Minibinder variants against an ArsR family regulator from Halonotius roseus

The target is an ArsR family transcriptional regulator from Halonotius roseus, possibly one domain of the full protein. ArsR family proteins are typically small DNA-binding repressors. The binder is a 93-residue minibinder. All structures and binding effects below are computed, and only experiments could confirm them.

Target sequence: MLIPISSVSRIRVIEAFTRNASRRLSTDDIARLSDTKPSVARSQTQRLSELGIIEAVDGEENTFELNSDDEIGQLLRQLEGVVLKRLLEGEE
Starting binder sequence: MSVAELARELYERYLRERPDRAYFESDFFFIFGYVVSVIGKYGLKDDDPLRDILRRLKEFARRFKAEVTDPEDREAVAAFEGIFDELLARLDA

Here is the predicted structure of the unmutated complex.
Amino acid sequence: MLIPISSVSRIRVIEAFTRNASRRLSTDDIARLSDTKPSVARSQTQRLSELGIIEAVDGEENTFELNSDDEIGQLLRQLEGVVLKRLLEGEE
Amino acid sequence: MSVAELARELYERYLRERPDRAYFESDFFFIFGYVVSVIGKYGLKDDDPLRDILRRLKEFARRFKAEVTDPEDREAVAAFEGIFDELLARLDA
Repeated sequence: MLIPISSVSRIRVIEAFTRNASRRLSTDDIARLSDTKPSVARSQTQRLSELGIIEAVDGEENTFELNSDDEIGQLLRQLEGVVLKRLLEGEE
Repeated sequence: MSVAELARELYERYLRERPDRAYFESDFFFIFGYVVSVIGKYGLKDDDPLRDILRRLKEFARRFKAEVTDPEDREAVAAFEGIFDELLARLDA
């Protein structure tokens, strides 16, 4: 079953963060990684920041990272770890 | 039979029954379908990390449901709670 991708710009932006969980990402990075227009990446980043799922990096303009204290951010990071482990087992 | 096969079946049923609630604009609703679809897509297996994810997600859904005011949106969240219950029961079987 394919993951539904219609109206899913937020999911693509979230996946940019979970697949790069140790990185600090600019909004330009996010647009490229999520394959979205810069204006969409900015809008989704703003909303995710307001929800507390990501947070702005202190002292860096337009740069964000997953919020390590947020329950949803923690859950998404944990899920990505499980997925990665499964994929690596399949590659041998 | 597997938790992944069950996840695929339950999510497909959800989408057939609630096509207008696949992605509503509520703040956190998207996460429920996303996690269920990932379990099915990647064939995730019975293990403690997956069980922990499902327990945490179910509790989050319970709290989120209390904040949702639209009855149809609330029923959609409750449907995901039911899905998480079925998946957890499969893992605990």

The modelled site is formed mostly by target helices. Ile11, Ile14, Leu75, Leu76, Leu79, Val83 and Leu87 offer a greasy surface, while Arg10, Arg12, Arg47 and Arg86 add positive charge and Glu15 and Glu71 negative charge. The starting binder covers it mainly with its second and third helices. On helix 2, Asp27 pairs with Arg10 and Arg47, Tyr34 lies against Ile11, Glu15 and Leu76, and Tyr42 meets Val83 and Leu87. On helix 3, Ile53, Leu57 and Phe60 face the greasy side of the target's 71-79 stretch. Each variant below was built on the running best at that point.

1. The first variant combined Val38Leu, Arg56Ile and Leu57Met. In the starting design, binder Val38 (helix 2) sat against target Leu79; on helix 3, Arg56 hydrogen-bonded to Gln74 and Gln78, and Leu57 packed on Leu75. The set is predicted to be strongly deleterious, so the start remained the running best. The model gave no reliable placement, so new contacts cannot be read. One likely factor is that isoleucine cannot replace arginine's hydrogen bonds, though the mutations were not separated.

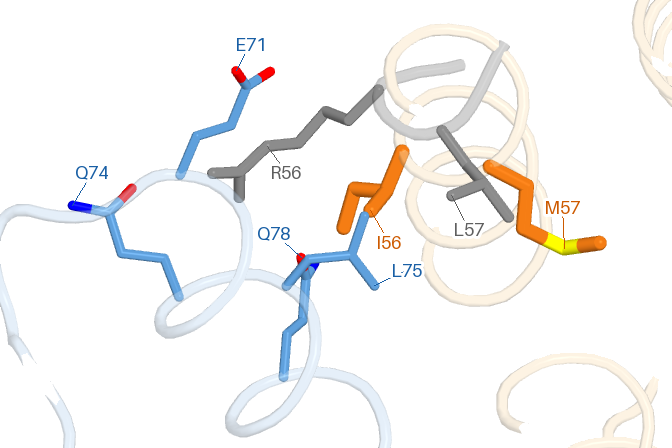
Arg56Ile and Leu57Met, laid onto the earlier design's pose, with the old side chains in gray, the new ones in orange and target residues Glu71, Gln74, Leu75 and Gln78 in blue. The close-ups each come from a single predicted structure, whose polar contacts are dashed; only those that persist from model to model count as bonds in the text.

2. Next came Phe24Glu + Glu25Gln, in the loop before helix 2. Neither old residue held a steady contact with the target. The pair is predicted to be beneficial and became the running best. Glu24 now packed on target Ser7, and its backbone hydrogen-bonded to Arg10; Gln25 still touched nothing steadily. Elsewhere, binder Lys41 gained a salt bridge with Glu15, while Phe28 lost its contact with Ile72. An acidic side chain probably suits this arginine-bearing edge better than an exposed aromatic one.

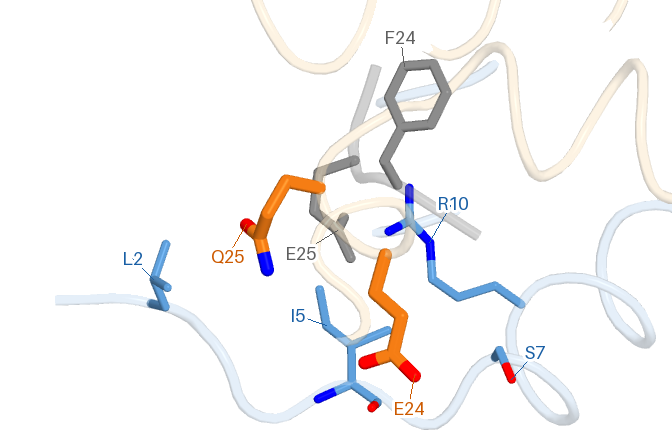
Phe24Glu and Glu25Gln, with target residues Leu2, Ile5, Ser7 and Arg10.

3. This variant carried Tyr34Asn + Tyr42Gln + Lys45Gln. Tyr34, mid-helix 2, packed on target Ile14, Glu15, Thr18 and Leu76. Tyr42, at the helix end, covered Val83 and Leu87, and Lys45 in the following loop lay along Arg86 despite the like charges. The modelled interaction gets much weaker, and the running best stood. Asn34 kept Ile14 and gained a hydrogen bond to Thr18, Gln42 kept only Val83, and Gln45 still packed on Arg86. Losing two aromatic rings from a greasy surface is the likeliest cause.

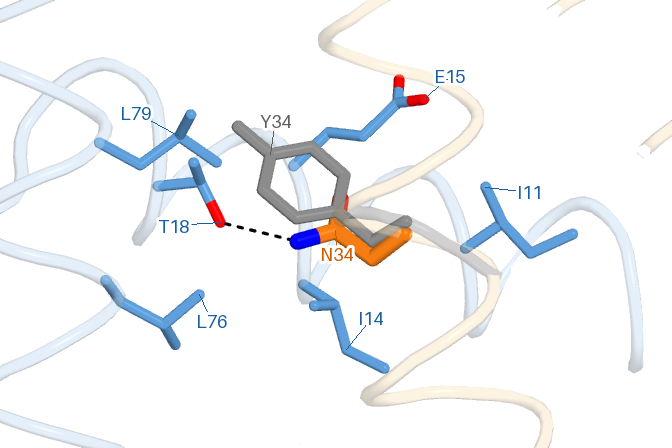
Tyr34Asn, with target residues Ile11, Ile14, Glu15, Thr18, Leu76 and Leu79.

4. Glu24Ile, Gln25Tyr and Phe60Arg were tried together. Glu24 had the Ser7 and Arg10 contacts described above, Gln25 had none, and Phe60 on helix 3 packed on target Glu71 and Ile72. The prediction was strongly deleterious, leaving the running best unchanged. Ile24 and Tyr25 made no steady contact, and Arg60 touched only Ile72. The salt bridge from binder Lys41 to Glu15 also disappeared. Isoleucine offers no charge to the nearby Arg10, which may be part of the cost.

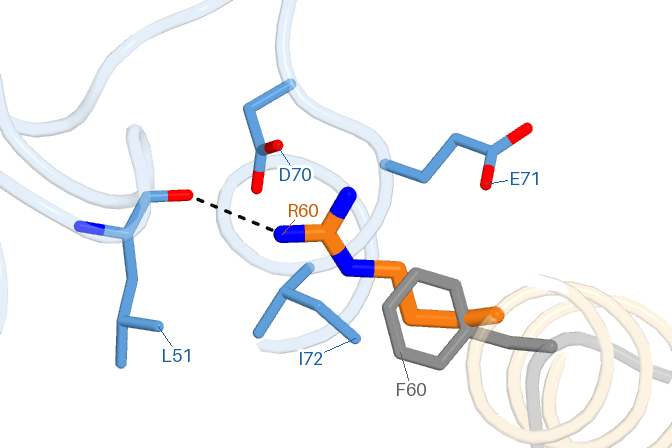
Phe60Arg, with target residues Leu51, Asp70, Glu71 and Ile72.

5. Tyr34Leu + Asp52Asn returned to the middle of helix 2. Tyr34 still spanned Ile14, Glu15, Thr18 and Leu76, while Asp52, at the start of helix 3, only grazed Gln78. This variant too is predicted to be strongly deleterious, and it was not carried forward. Leu34 reached Ile14 alone, Asn52 behaved like the aspartate, and binder Arg56 lost its hydrogen bond to Gln78. Leucine is greasy but smaller than tyrosine and has no ring, so it probably covers less of the surface.

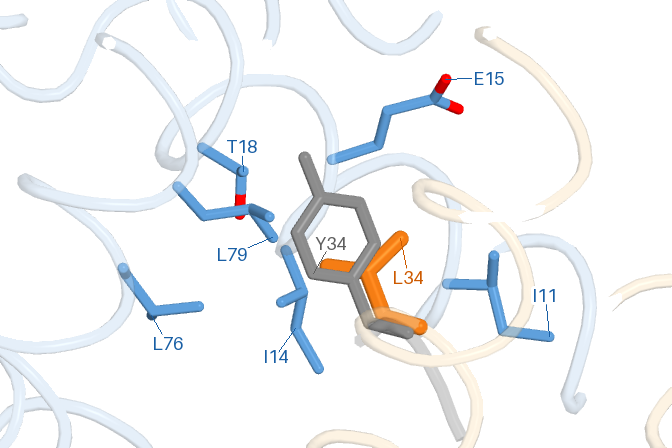
Tyr34Leu, with target residues Ile11, Ile14, Glu15, Thr18, Leu76 and Leu79.

6. Lys45Arg was paired with Asp52Asn. Lys45 packed on target Arg86, like charge beside like charge, and Asp52 again made only slight contact with Gln78. The modelled interaction gets weaker, so the running best was kept. Arg45 held its place on Arg86 and added a salt bridge with Glu91, yet Arg56 again lost its bond to Gln78. The gained salt bridge does not explain the drop, and the contacts leave its cause open.

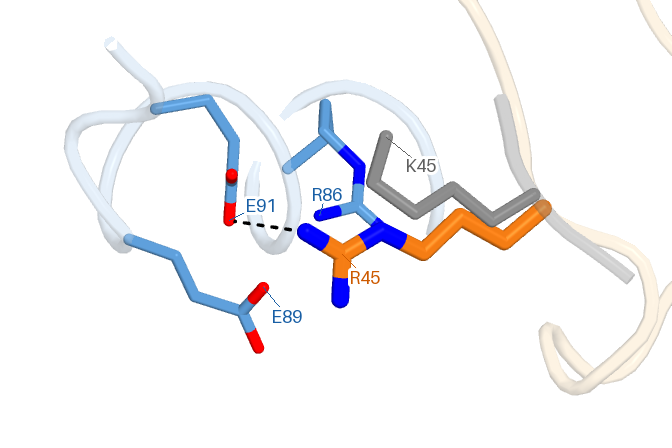
Lys45Arg, with target residues Arg86, Glu89 and Glu91.

7. This variant joined Val35Ser, Tyr42Phe and Arg56Pro. Val35 on helix 2 packed on target Leu79, Tyr42 on Val83 and Leu87, and Arg56 on Leu75, with hydrogen bonds to Gln74 and Gln78. The trio is predicted to be strongly deleterious; the running best did not change. No dependable pose emerged. Proline inside helix 3 is the prime suspect, since it tends to break helices, but this set cannot prove it.

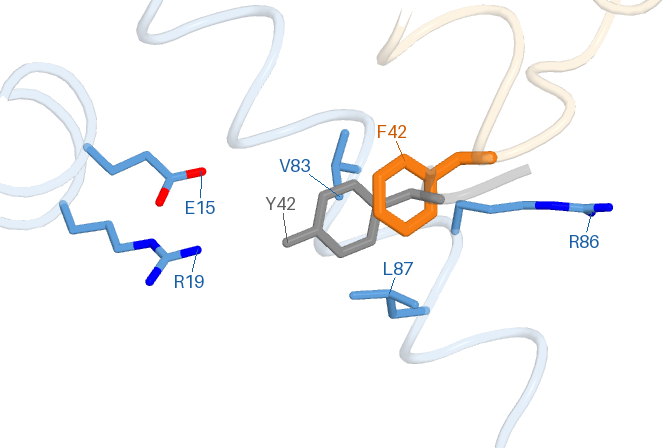
Tyr42Phe, with target residues Glu15, Arg19, Val83, Arg86 and Leu87.

8. Ile31Val + Tyr34Leu trimmed two neighbouring helix 2 residues. Ile31 packed on target Ile53, and Tyr34 held its usual Ile14, Glu15, Thr18 and Leu76 contacts. Predicted binding fell sharply, and the running best stayed. The new side chains could not be placed with confidence. Both replacements are smaller than the originals, so lost greasy coverage is a plausible reason.

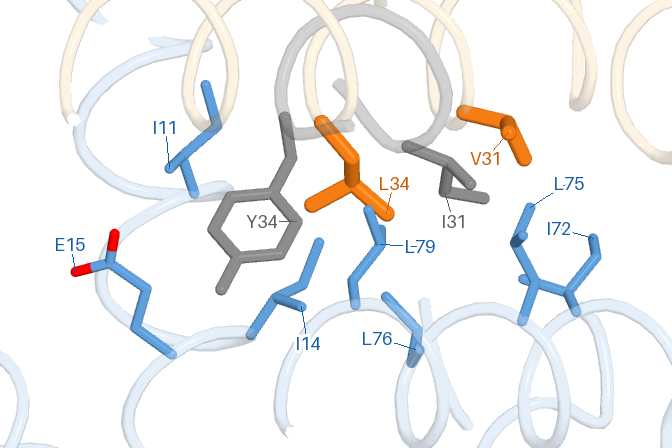
Tyr34Leu and Ile31Val, with target residues Ile11, Ile14, Glu15, Ile72, Leu75, Leu76 and Leu79.

9. Here the mutations were Phe30Tyr and Ile53Lys. Phe30, early in helix 2, packed on target Ser7, Arg10 and Ile11; Ile53, early in helix 3, packed on Gln78 and Leu79. The pair is predicted to be strongly deleterious and was dropped. Its pose was too uncertain to interpret. A charged lysine in place of isoleucine beside Leu79 is a likely problem, while the effect of Tyr30 remains unknown.

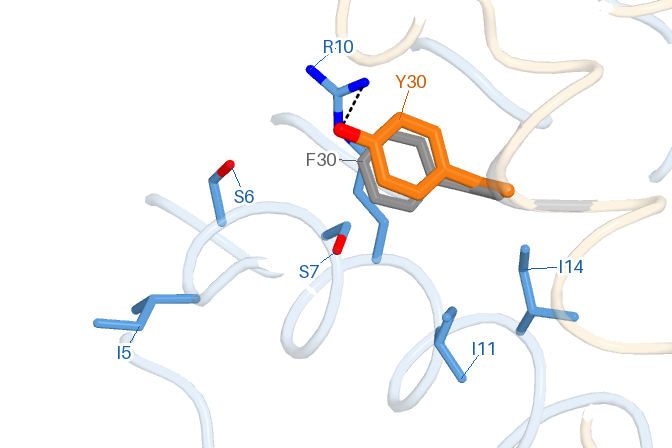
Phe30Tyr, with target residues Ile5, Ser6, Ser7, Arg10, Ile11 and Ile14.

10. Asp27Leu, Val38Ala and Leu57Ile came next. Asp27, at the start of helix 2, formed salt bridges with target Arg10 and Arg47 and packed on Leu51. Val38 touched Leu79, and Leu57 touched Leu75. The outcome is again strongly deleterious by prediction, with the running best retained. The model settled on no clear arrangement. Leucine cannot pair with two arginines, which probably contributed.

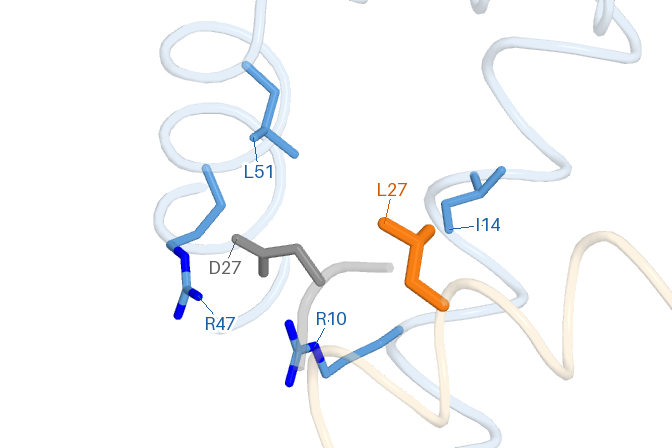
Asp27Leu, laid onto the earlier design's pose, with target residues Arg10, Ile14, Arg47 and Leu51.

11. Val38Arg + Phe60Tyr followed. Val38 packed on target Leu79, and Phe60 on Glu71 and Ile72. The variant is predicted to be deleterious, less drastically than the previous one, and the running best held. Arg38 gained salt bridges with Glu15 and Glu80 but also came close to the like-charged Arg19. Tyr60 kept only Ile72, and binder Lys41 lost its salt bridge with Glu15. New charge pairs at position 38 may thus have been offset by repulsion and by contacts lost elsewhere.

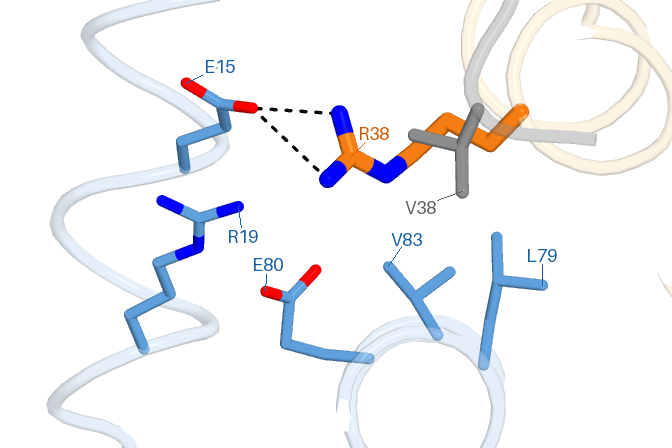
Val38Arg, with target residues Glu15, Arg19, Leu79, Glu80 and Val83.

12. Tyr11Val, Tyr42Lys and Phe60Tyr formed the next set. Tyr11 on helix 1 merely brushed target Ile11, Tyr42 covered Val83 and Leu87, and Phe60 sat on Glu71 and Ile72. A much weaker modelled interaction resulted, and nothing was carried forward. Val11 had no steady contact, Lys42 kept Val83 but lost Leu87, and Tyr60 retained both partners. Swapping an aromatic ring for a charged chain on this greasy patch is the likeliest fault.

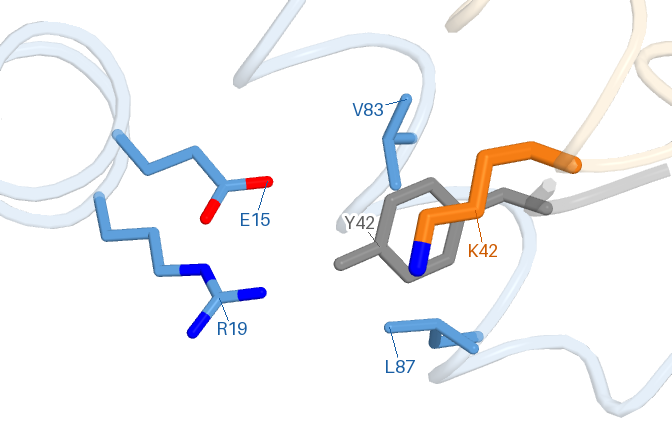
Tyr42Lys, with target residues Glu15, Arg19, Val83 and Leu87.

13. This variant combined Phe30Ala, Ser37Glu and Asp52Asn. Phe30 packed on target Ser7, Arg10 and Ile11, Ser37 on helix 2 had no steady contact, and Asp52 lightly touched Gln78. The set is predicted to be strongly beneficial and became the running best. Ala30 kept Arg10, Glu37 formed a salt bridge with Arg12, and binder Phe29 now packed on Ile11. Asn52 changed little locally, and Arg56 lost its bond to Gln78. The new opposite-charge pair probably helped, but the three contributions were not isolated.

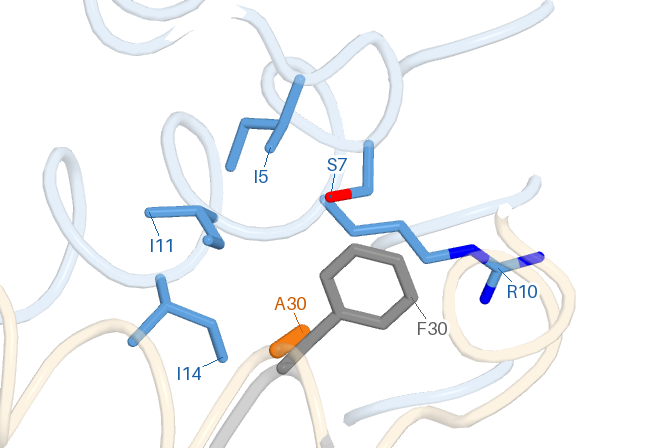
Phe30Ala, with target residues Ile5, Ser7, Arg10, Ile11 and Ile14.

14. Phe28Ile + Tyr34Leu + Lys45Arg were introduced into the new running best. Phe28 had no steady target contact there. Tyr34 now spanned Ile11, Ile14, Glu15, Thr18, Leu76 and Leu79, and Lys45 packed on Arg86. Together they are predicted to be strongly deleterious, and the running best remained. The pose could not be trusted. Loss of tyrosine's broad aromatic contact is again the most plausible cause.

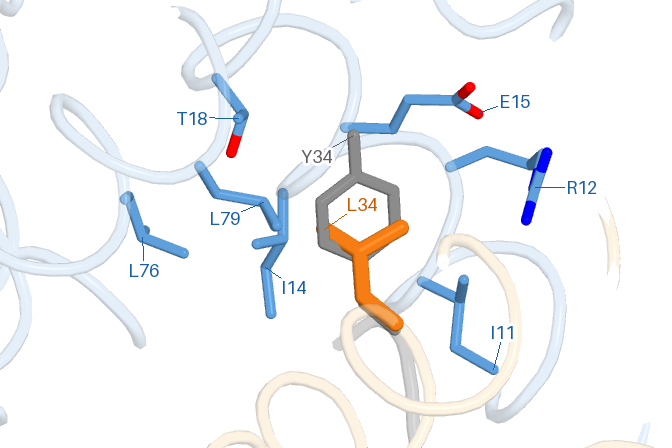
Tyr34Leu, with target residues Ile11, Arg12, Ile14, Glu15, Thr18, Leu76 and Leu79.

15. The next mutations were Glu24Phe, Val38Ala and Asp47Asn. Glu24 hydrogen-bonded to target Ser6 and to the backbone of Ser7, while its own backbone bonded to Arg10. Val38 packed on Leu79, and Asp47, in the loop before helix 3, skimmed Lys85. The prediction was strongly deleterious, with no change to the running best. Phe24 barely met Arg10, Ala38 had only a faint contact with Leu79, and Asn47 had none. Phenylalanine cannot replace glutamate's side-chain hydrogen bonds, a probable part of the loss.

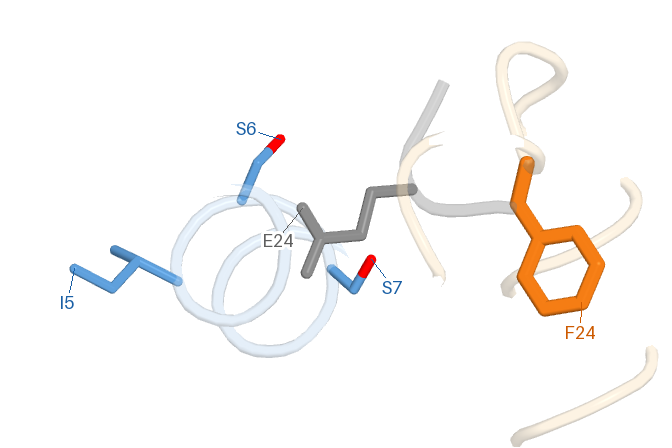
Glu24Phe, with target residues Ile5, Ser6 and Ser7.

16. Asp27Gln was combined with Ile53Gln. Asp27 held its salt bridges with target Arg10 and Arg47, and Ile53 packed on Gln78 and Leu79. The modelled interaction gets plainly weaker, so the running best stood. Gln27 hydrogen-bonded to Arg10 and packed on Arg47, Leu48 and Leu51; Gln53 touched Leu75 instead. Binder Asp73 gained a salt bridge with Arg47, but Glu37 lost its own with Arg12. Neutral glutamine cannot form Asp27's salt bridges, a likely contributor.

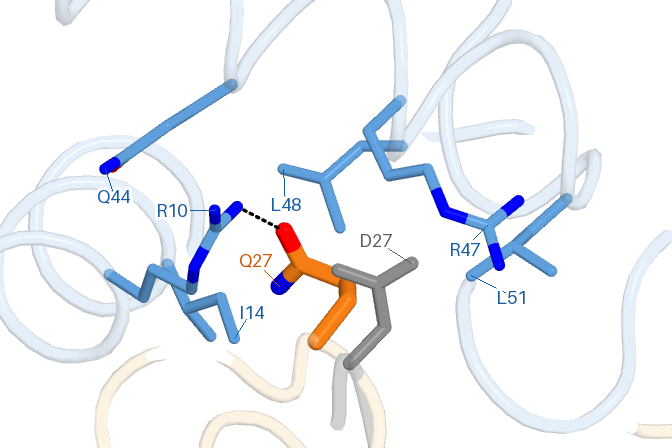
Asp27Gln, with target residues Arg10, Ile14, Gln44, Arg47, Leu48 and Leu51.

17. Tyr34Arg, Lys45Ile and Asp47Glu were made together. Tyr34 had its wide set of contacts from Ile11 to Leu79, Lys45 lay on target Arg86, and Asp47 only skimmed Lys85. The variant is predicted to be strongly deleterious and was not kept. No pose was firm enough to show new contacts. Arginine is long, but its charge is a poor match for the isoleucines and leucines around position 34.

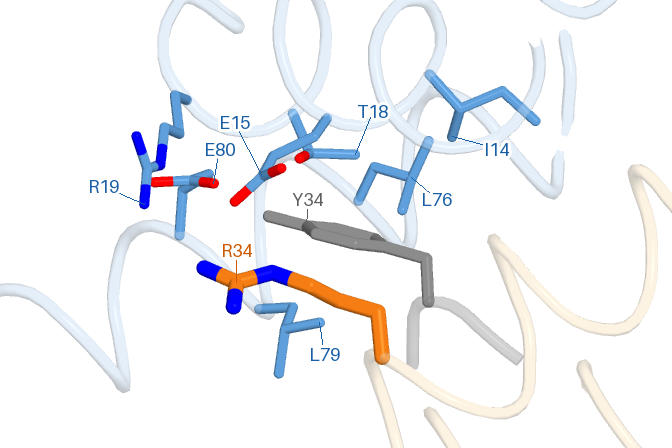
Tyr34Arg, with target residues Ile14, Glu15, Thr18, Arg19, Leu76, Leu79 and Glu80.

18. Tyr23Phe + Ile31Val changed the loop before helix 2 and the helix itself. Tyr23 just grazed target Ser7, and Ile31 packed on Ile14 and Ile53. The pair is predicted to be deleterious, and the running best was unchanged. Phe23 made no steady contact, and Val31 kept Ile14 but lost Ile53. Binder Asp48 gained a salt bridge with Arg86, while Gly43 lost its backbone hydrogen bond to the same residue. Valine's smaller side chain may account for part of the drop.

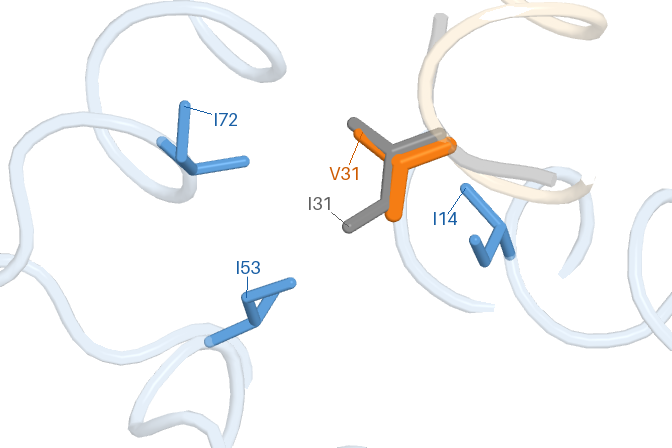
Ile31Val, with target residues Ile14, Ile53 and Ile72.

The overall best is therefore variant 13, which carries Phe24Glu, Glu25Gln, Phe30Ala, Ser37Glu and Asp52Asn relative to the start. It is predicted to bind far better than the starting design.

Final binder sequence: MSVAELARELYERYLRERPDRAYEQSDFFAIFGYVVEVIGKYGLKDDDPLRNILRRLKEFARRFKAEVTDPEDREAVAAFEGIFDELLARLDA

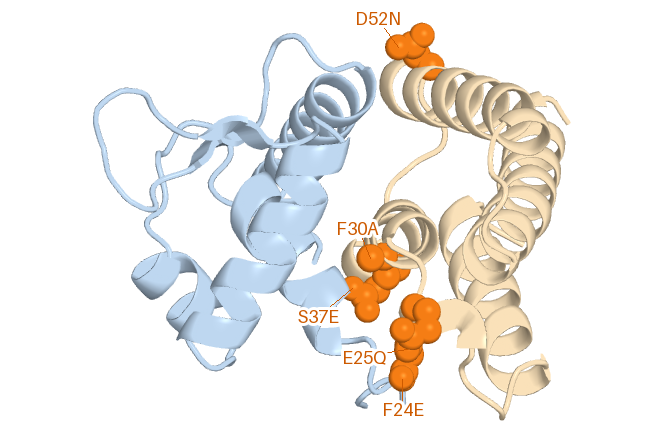
The whole final complex, with the target in pale blue, the binder in pale orange and the side chains that differ from the start as orange spheres.

What this target wants from a binder, according to the predictions, is a greasy, partly aromatic helix face with acids placed opposite its arginines. Tyr34 looks central: asparagine, leucine and arginine there all appeared in strongly weakened variants, so a large aromatic is favored. Tyr42 likewise seems best left as tyrosine over Val83 and Leu87. Ile31, Val38, Ile53 and Leu57 favor their present greasy side chains, as does Phe60 beside Ile72; even modest changes in size came with losses.

Acids are favored at Asp27, facing Arg10 and Arg47, at Glu24, near Ser6, Ser7 and Arg10, and probably at Glu37, facing Arg12. Position 30 appears to tolerate a small alanine. Lys45 is best kept for now, although its like-charged neighbour Arg86 makes the reason unclear. The predictions advise against trimming the greasy contacts, putting charge among them, neutralizing Asp27 or placing proline at position 56. Because every variant changed several residues at once, these are leanings for single positions, not settled rules.